Substitutions in a minibinder directed at LpoB

The target was the penicillin-binding protein activator LpoB from Arcobacteraceae: MLKKISFYIVIVLILSSCGYRPTAQLAKEELGKNIFVKTDIRASDPRNSVLVKDAVTKILAQRLDSNLVDNQFEAEIIMDLSIGSVSFGVLQYDKDGYNKLYKAKVNINVKYFDKEKSKTKSFTVSGEYDFAVDIGGEINDTHRFEAISKASDMAVTEILSRVAVASFE

The starting design was an 87-residue minibinder: SKAEKKEAFLQSLEEQAEERFEAKMRIRQRAVERGFVPDYDAILKSLGGYVSKELLRAALEGDEEAFEEVKRRHLERVREEIAKYRQ

Computed backbone of the complex, before any changes:
Amino acid sequence: MLKKISFYIVIVLILSSCGYRPTAQLAKEELGKNIFVKTDIRASDPRNSVLVKDAVTKILAQRLDSNLVDNQFEAEIIMDLSIGSVSFGVLQYDKDGYNKLYKAKVNINVKYFDKEKSKTKSFTVSGEYDFAVDIGGEINDTHRFEAISKASDMAVTEILSRVAVASFE
Amino acid sequence: SKAEKKEAFLQSLEEQAEERFEAKMRIRQRAVERGFVPDYDAILKSLGGYVSKELLRAALEGDEEAFEEVKRRHLERVREEIAKYRQ
């Protein structure tokens, strides 16, 4: 009993530490520089890509805070984000075909330029979010907005991780 | 030191990748437990060819040894990508 209760206490403590995001903090510390971000949409059907752009812009403003500048001449780092198409694919469906498990996926092409080092890097990041759609199995606007927001958050986290890694070079 | 900070950061990326992959795959496994039928070809397309359909089916149908093997193969690829930054 004591061993079993202790095991549950450890699991609860591990789970309650979820939600901390040290990647953005490390990116800010290692960059120590002003960043200007340009965004563009390069999707054949841009409807959902506008939602990605809005989510990415909001998330970057929150995580980069004062390091994000609105004038590229004040910036030491310029990031060009090219937002691609958003996809929604069915991963699983129930036996009756009414309920579905979807995957939302976003892709962002990143071009990173460090003025001081005259260094350019290009890479692609992606974000994904699995979600169930009950009752009729159709994606509504609420599902779309939430899935895009969460997939975009994952993509931005990867952007910041890659930027942080590049700063160690 | 800078080298120690870099290694701690790269290790945190591996830990985050493991957590995200396991959470994603457990959702898919629980859906199978609830009677959902996977589109295995769609899922395999995203897994990069290091997992056979037979292994994936076993993992999602509740074979925990198969599940751990799928996770191990995914993390091995993550570690290979991260290793590029340790040079």
């Amino acid at each position: 009993m004591l061993k079993k209760i202790s095991f549950y206490i450890v699991i609860v403590l591990i789970l309650s530490s979820c939600g901390y995001r040290p990647t953005a903090q490390l990116a800010k510390e290692e960059l120590g520089k002003n960043i200007f971000v340009k965004t563009d949409i390069r999707a054949s059907d841009p409807r959902n890509s506008v939602l990605v752009k809005d989510a990415v812009t909001k998330i970057l403003a929150q995580r980069l805070d004062s390091n994000l500048v609105d004038n590229q001449f004040e910036a030491e780092i310029i990031m060009d984000l090219s937002i691609g198409s958003v996809s929604f694919g069915v991963l699983q469906y129930d036996k009756d075909g009414y309920n579905k498990l979807y995957k939302a996926k976003v892709n962002i092409n990143v071009k990173y330029f460090d003025k001081e080092k005259s260094k350019t890097k290009s890479f692609t990041v992606s974000g994904e979010y699995d979600f169930a759609v009950d009752i009729g199995g159709e994606i509504n606007d609420t599902h779309r907005f939430e899935a895009i927001s969460k997939a975009s958050d994952m993509a931005v986290t990867e952007i910041l991780s890659r930027v942080a890694v590049a700063s160690f070079e | 030191s800078k080298a120690e900070k870099k290694e701690a950061f790269l290790q945190s990326l591996e830990e985050q990748a493991e957590e995200r992959f396991e959470a994603k795959m457990r959702i898919r496994q629980r859906a199978v437990e609830r009677g959902f039928v996977p589109d295995y070809d769609a899922i395999l397309k995203s897994l990069g060819g290091y997992v056979s359909k037979e292994l994936l089916r076993a993992a999602l149908e509740g074979d925990e040894e198969a599940f751990e093997e799928v996770k191990r193969r995914h993390l091995e690829r993550v570690r290979e990508e991260i290793a590029k930054y340790r040079q």

The site spanned a helical surface and a set of strands. The binder's first helix set Phe9 among target Thr23, Leu26, Ser161, Ala164, Val165 and Phe168, then ran on to target Glu128 and Asp130. The following loop lay along target Leu91 to Tyr93. All structures and binding outcomes here were computed predictions, with nothing measured.

In the first trial, binder Phe36→Asp was predicted to leave binding essentially unchanged. The loop phenylalanine had rested against target Gln92, Tyr93, Asp94, Asn99 and Lys100, a patch that aspartate only grazed. The ring appeared dispensable, although new contacts elsewhere, including a salt bridge from binder Lys6 to target Glu169, may have compensated. The starting design remained the current lead.

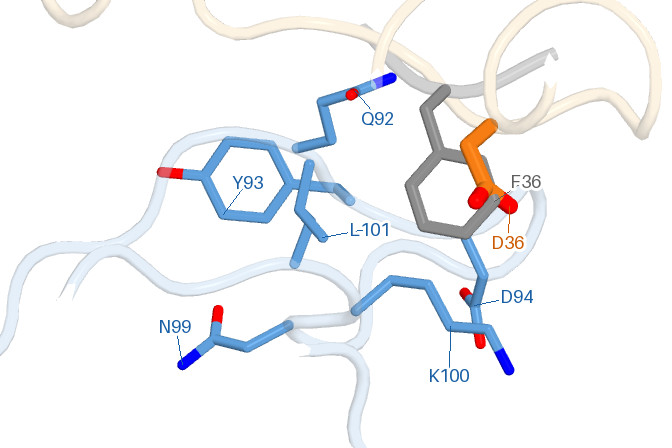
Binder Phe36→Asp near target Gln92, Tyr93 and Lys100, with the old side chain gray, the new one orange and target residues blue. In every panel, a dashed line is a polar contact in that particular model; only those that persist from model to model count as bonds in the text.

Binder Lys24→Ile was predicted to weaken binding. This first-helix lysine had formed a salt bridge with target Glu128, and without it the binder could not be placed reliably. A hydrocarbon side chain probably suited this acidic spot poorly, and it was not kept.

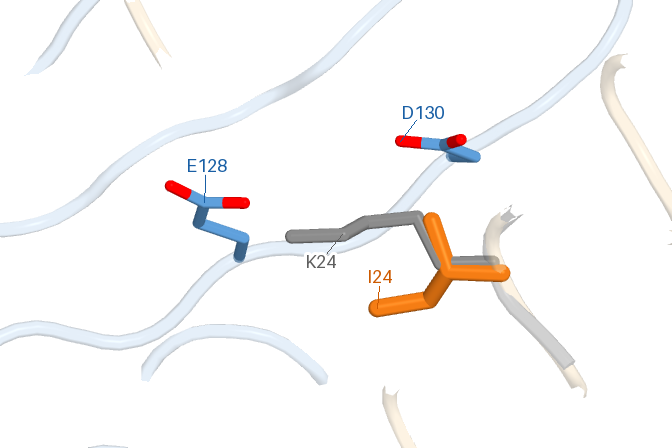
Binder Lys24→Ile beside target Glu128 and Asp130.

For binder Leu10→Ala, the predicted effect was strongly negative. Leucine had only brushed target Val165, yet the variant gave no dependable bound model and was dropped. So marginal a contact did not explain the result; leucine may instead have supported the binder's own fold.

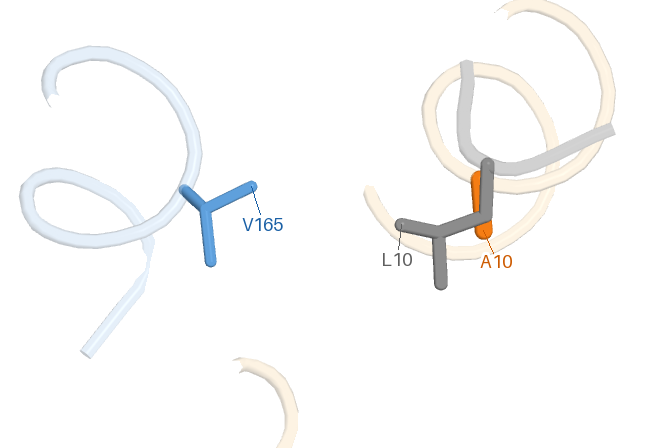
Binder Leu10→Ala near target Val165.

Binder Glu19→Arg was predicted to boost binding. Glutamate, on the first helix, had lacked a consistent partner, whereas arginine lay against target Tyr20, and binder Leu13 also met target Ser161. Reversing the charge may have suited a target face bearing several acidic residues. This variant became the current lead.

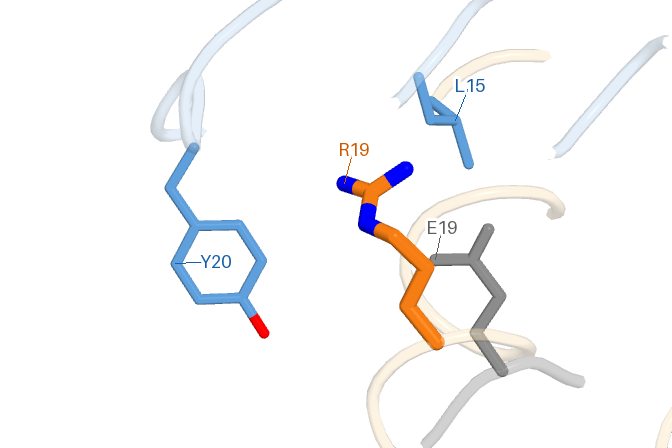
Binder Glu19→Arg near target Leu15 and Tyr20.

Binder Arg28→Ile was expected to hurt badly. Arginine had leaned on target Leu91, hydrogen-bonded to Gln92 through a backbone atom and formed a salt bridge with Asp130. With isoleucine, which was discarded, the binder's placement became uncertain. The position seemed to need both arginine's reach and its charged tip.

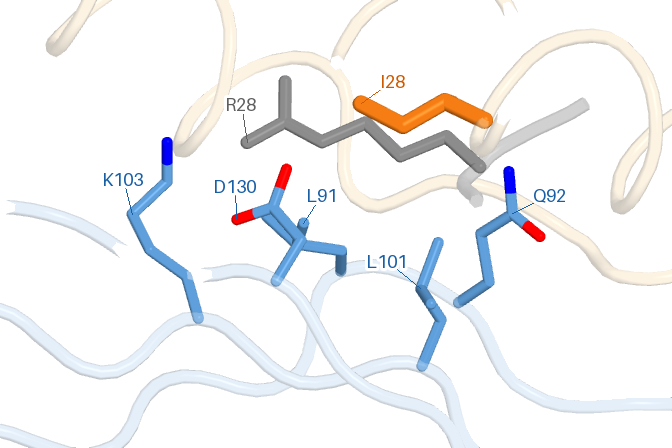
Binder Arg28→Ile among target Leu91, Gln92 and Asp130.

The predicted effect of binder Lys6→Tyr was negative, and lysine stayed. Both residues touched target Phe168, but with tyrosine present, binder Phe9 lost that partner and binder Gln16 lost its hydrogen bond to target Thr23. The bulky ring may have shifted the helix at the expense of existing contacts.

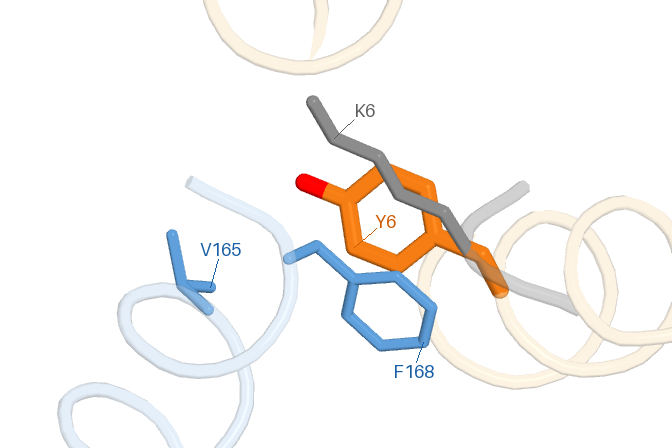
Binder Lys6→Tyr beside target Val165 and Phe168.

Binder Gln16→Arg was predicted to strengthen binding greatly. Glutamine's hydrogen bond to target Thr23 gave way to a salt bridge with Glu158 and a hydrogen bond to Ser161. One helical turn along, binder Arg20 also paired with target Glu158 and settled against Met154. The longer, positive side chain apparently anchored the middle of the helix at this acidic residue, and the variant became the current lead.

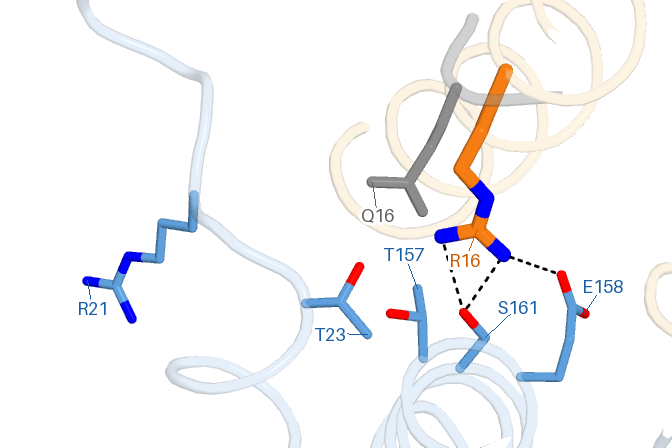
Binder Gln16→Arg near target Thr23, Glu158 and Ser161.

Binder Val32→Thr and Phe36→Leu, made together, were expected to help. Near the end of the first helix, valine had scarcely reached target Gln92, while the similarly sized threonine hydrogen-bonded to it. Leucine kept the loop's contacts with target Gln92, Tyr93, Asn99 and Lys100, adding Leu101 and a backbone hydrogen bond with Gln92. Binder Arg28 lost its own bond to Gln92, and binder Arg16 gained one to target Thr23. Neither substitution could be credited alone, and both entered the current lead.

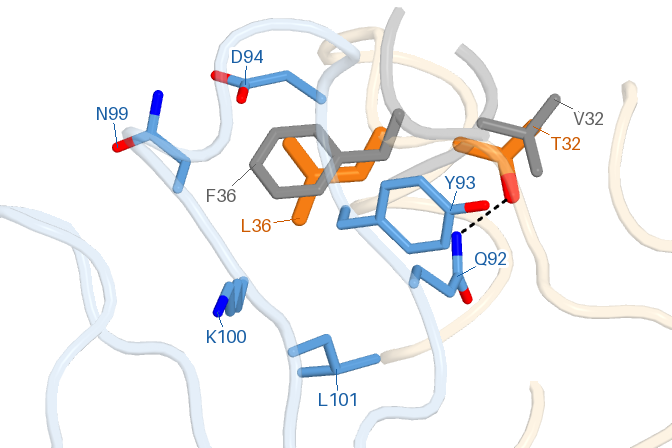
Binder Val32→Thr and Phe36→Leu around target Gln92, Tyr93 and Leu101.

Binder Ala31→Gln made no appreciable difference to predicted binding. Alanine had sat just within reach of target Gln92 and Leu101, and glutamine made fuller contact with Leu101. A polar side chain against a leucine presumably added little, and alanine was retained.

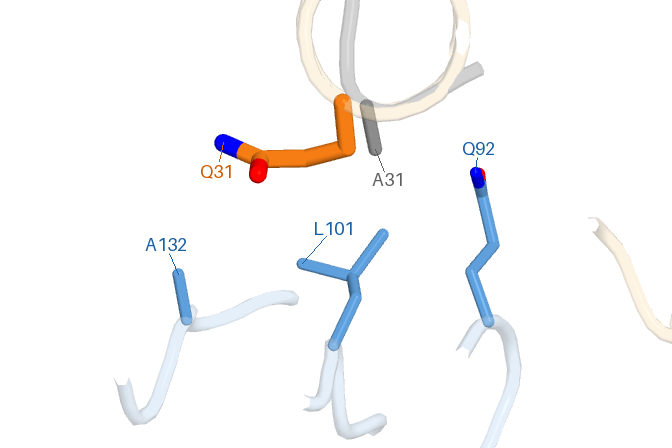
Binder Ala31→Gln near target Gln92 and Leu101.

The pair of binder substitutions Arg20→Asn and Pro38→Phe was predicted to diminish binding sharply. The short, neutral asparagine lost the salt bridge to target Glu158 and most of the contact with Met154. Phenylalanine touched target Gln92 as proline had, but binder Arg28 came away from target Leu91. Either the lost charge or an altered loop could have been responsible, and neither substitution was kept.

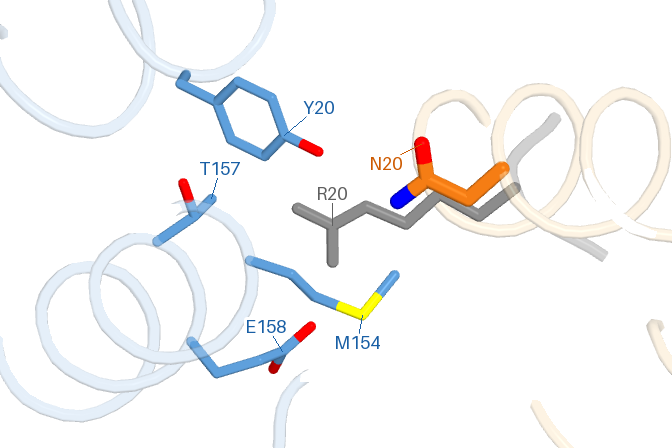
Binder Arg20→Asn beside target Met154 and Glu158.

With binder Lys5→Ala, predicted binding held level and the current lead stood. Alanine touched target Phe168 as lysine had, suggesting that this contact near the start of the helix needed neither length nor charge.

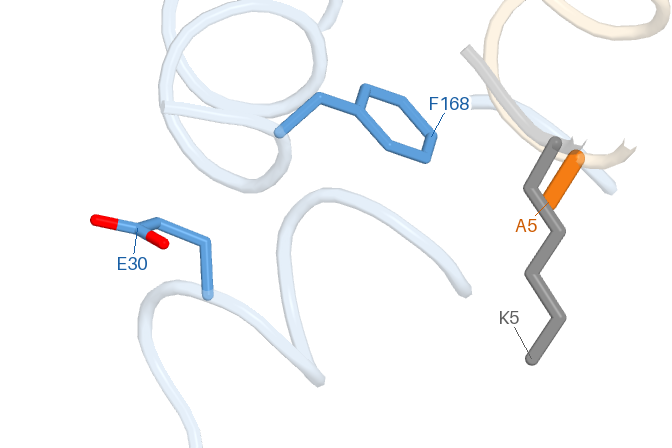
Binder Lys5→Ala near target Glu30 and Phe168.

Binder Arg19→Leu was predicted to weaken binding and was set aside. Arg19 no longer had a consistent target partner in the current lead, and leucine found none. However, binder Arg16 and Arg20 both lost their salt bridges to target Glu158, which suggested that position 19 acted indirectly, through its neighbors.

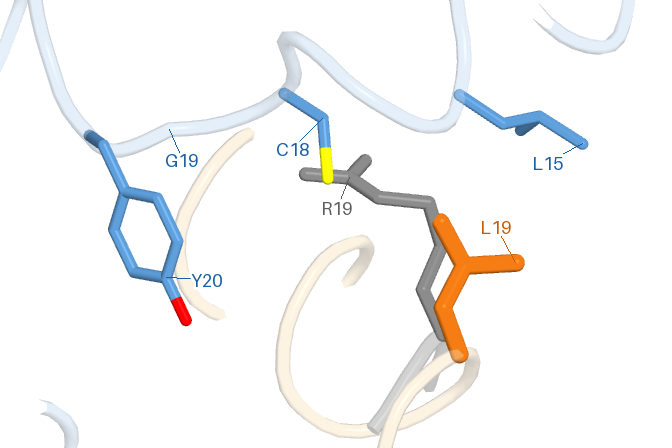
Binder Arg19→Leu near target Leu15, Cys18 and Tyr20.

Binder Leu36→Pro was expected to hurt, and leucine was retained. Proline still touched target Gln92, Tyr93 and Asn99, but lost Lys100, Leu101 and the backbone hydrogen bond with Gln92. Binder Arg28 also left target Leu91. Since aspartate had been tolerated here, proline's constrained backbone was a likelier cause than its small size.

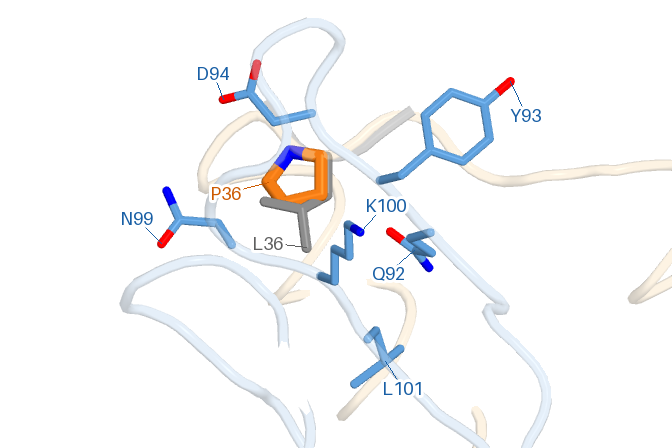
Binder Leu36→Pro among target Gln92, Tyr93, Asn99 and Leu101.

Binder Leu36→Ser had a neutral predicted effect, leaving the current lead in place. Serine hydrogen-bonded to target Gln92 and touched Lys100, while giving up leucine's other contacts. This supported the inference that position 36 could do without hydrophobic bulk.

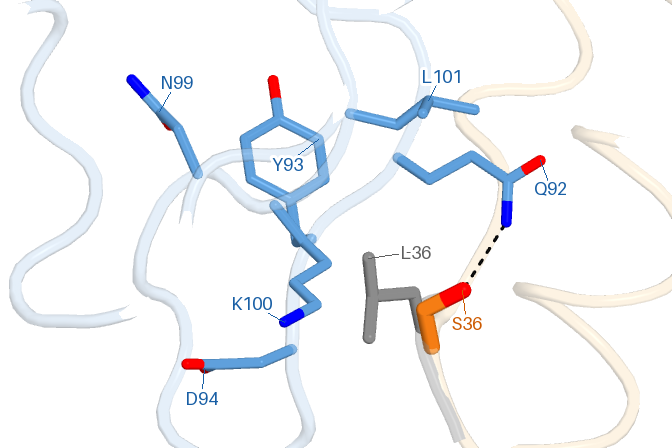
Binder Leu36→Ser near target Gln92 and Lys100.

Binder Phe9→Lys was predicted to diminish binding severely. Lysine reached target Glu30 and Phe168 but abandoned Thr23, Leu26, Ser161, Ala164 and Val165, and binder Arg16 lost its bond to Thr23. A flexible, charged side chain was probably unable to fill this largely nonpolar hollow, so the ring stayed.

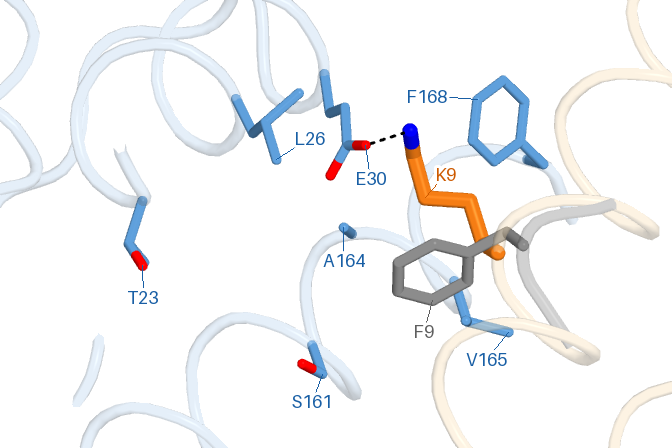
Binder Phe9→Lys among target Leu26, Glu30, Val165 and Phe168.

For binder Arg19→Gln, the predicted effect was negative, and arginine was kept. Neither residue held a lasting target contact, but the salt bridge from binder Arg16 to target Glu158 disappeared. With acidic, nonpolar and neutral polar residues all faring worse than arginine, positive charge seemed the useful property here.

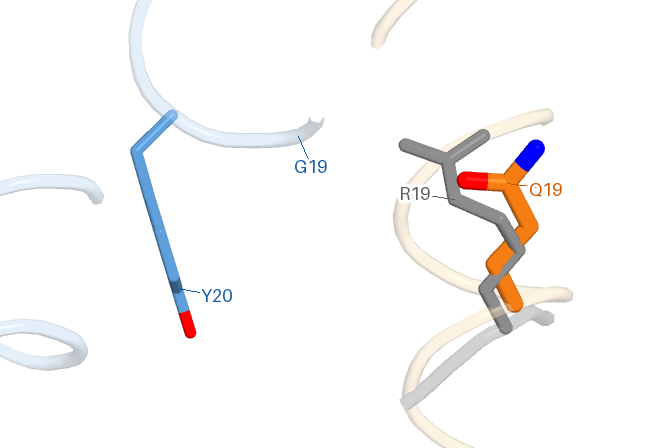
Binder Arg19→Gln near target Gly19 and Tyr20.

Together, binder Arg16→Thr and Ala31→Asn were predicted to weaken binding and were not adopted. Threonine kept none of arginine's contacts with target Thr23, Thr157, Glu158 and Ser161, and binder Arg20 also lost Glu158. Asparagine gained a hydrogen bond to target Gln92, while binder Ile27 and Arg28 slipped off target Leu101 and Leu91, respectively. Losing Arg16 was a plausible cause, given its earlier benefit, but this trial did not separate the substitutions.

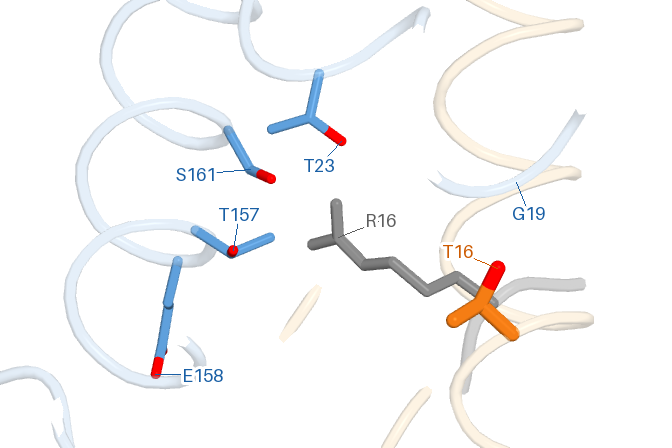
Binder Arg16→Thr near target Thr23, Thr157, Glu158 and Ser161.

The best design overall carried Gln16→Arg, Glu19→Arg, Val32→Thr and Phe36→Leu. It had a confidently modeled interface and was predicted to bind far more strongly than the starting design.

Its sequence was: SKAEKKEAFLQSLEERAERRFEAKMRIRQRATERGLVPDYDAILKSLGGYVSKELLRAALEGDEEAFEEVKRRHLERVREEIAKYRQ

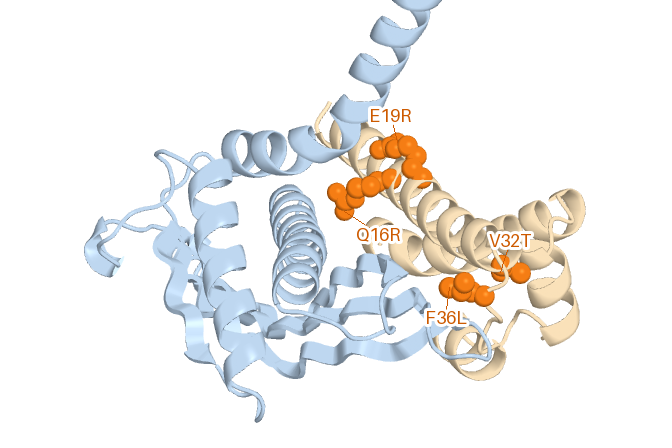
The final complex, with the target pale blue, the binder pale orange and the substituted side chains as orange spheres.

The predictions favored a binder whose long helix joined a nonpolar anchor to a run of positive side chains. Binder Phe9 filled the hollow around target Leu26, Ala164, Val165 and Phe168, with Leu10 preferred over alanine beside it. Binder Arg16 and Arg20 met target Glu158, apparently supported by Arg19, while binder Lys24 and Arg28 paired with target Glu128 and Asp130. At the strands, the favored design hydrogen-bonded binder Thr32 to target Gln92 and joined the backbones of binder Val37 and Asp39 to those of target Tyr93 and Leu91. Binder positions 5, 31 and 36 tolerated some variation. The predictions disfavored lysine in the nonpolar hollow, tyrosine at binder position 6, proline at 36, and uncharged replacements along the basic stretch from 16 to 28.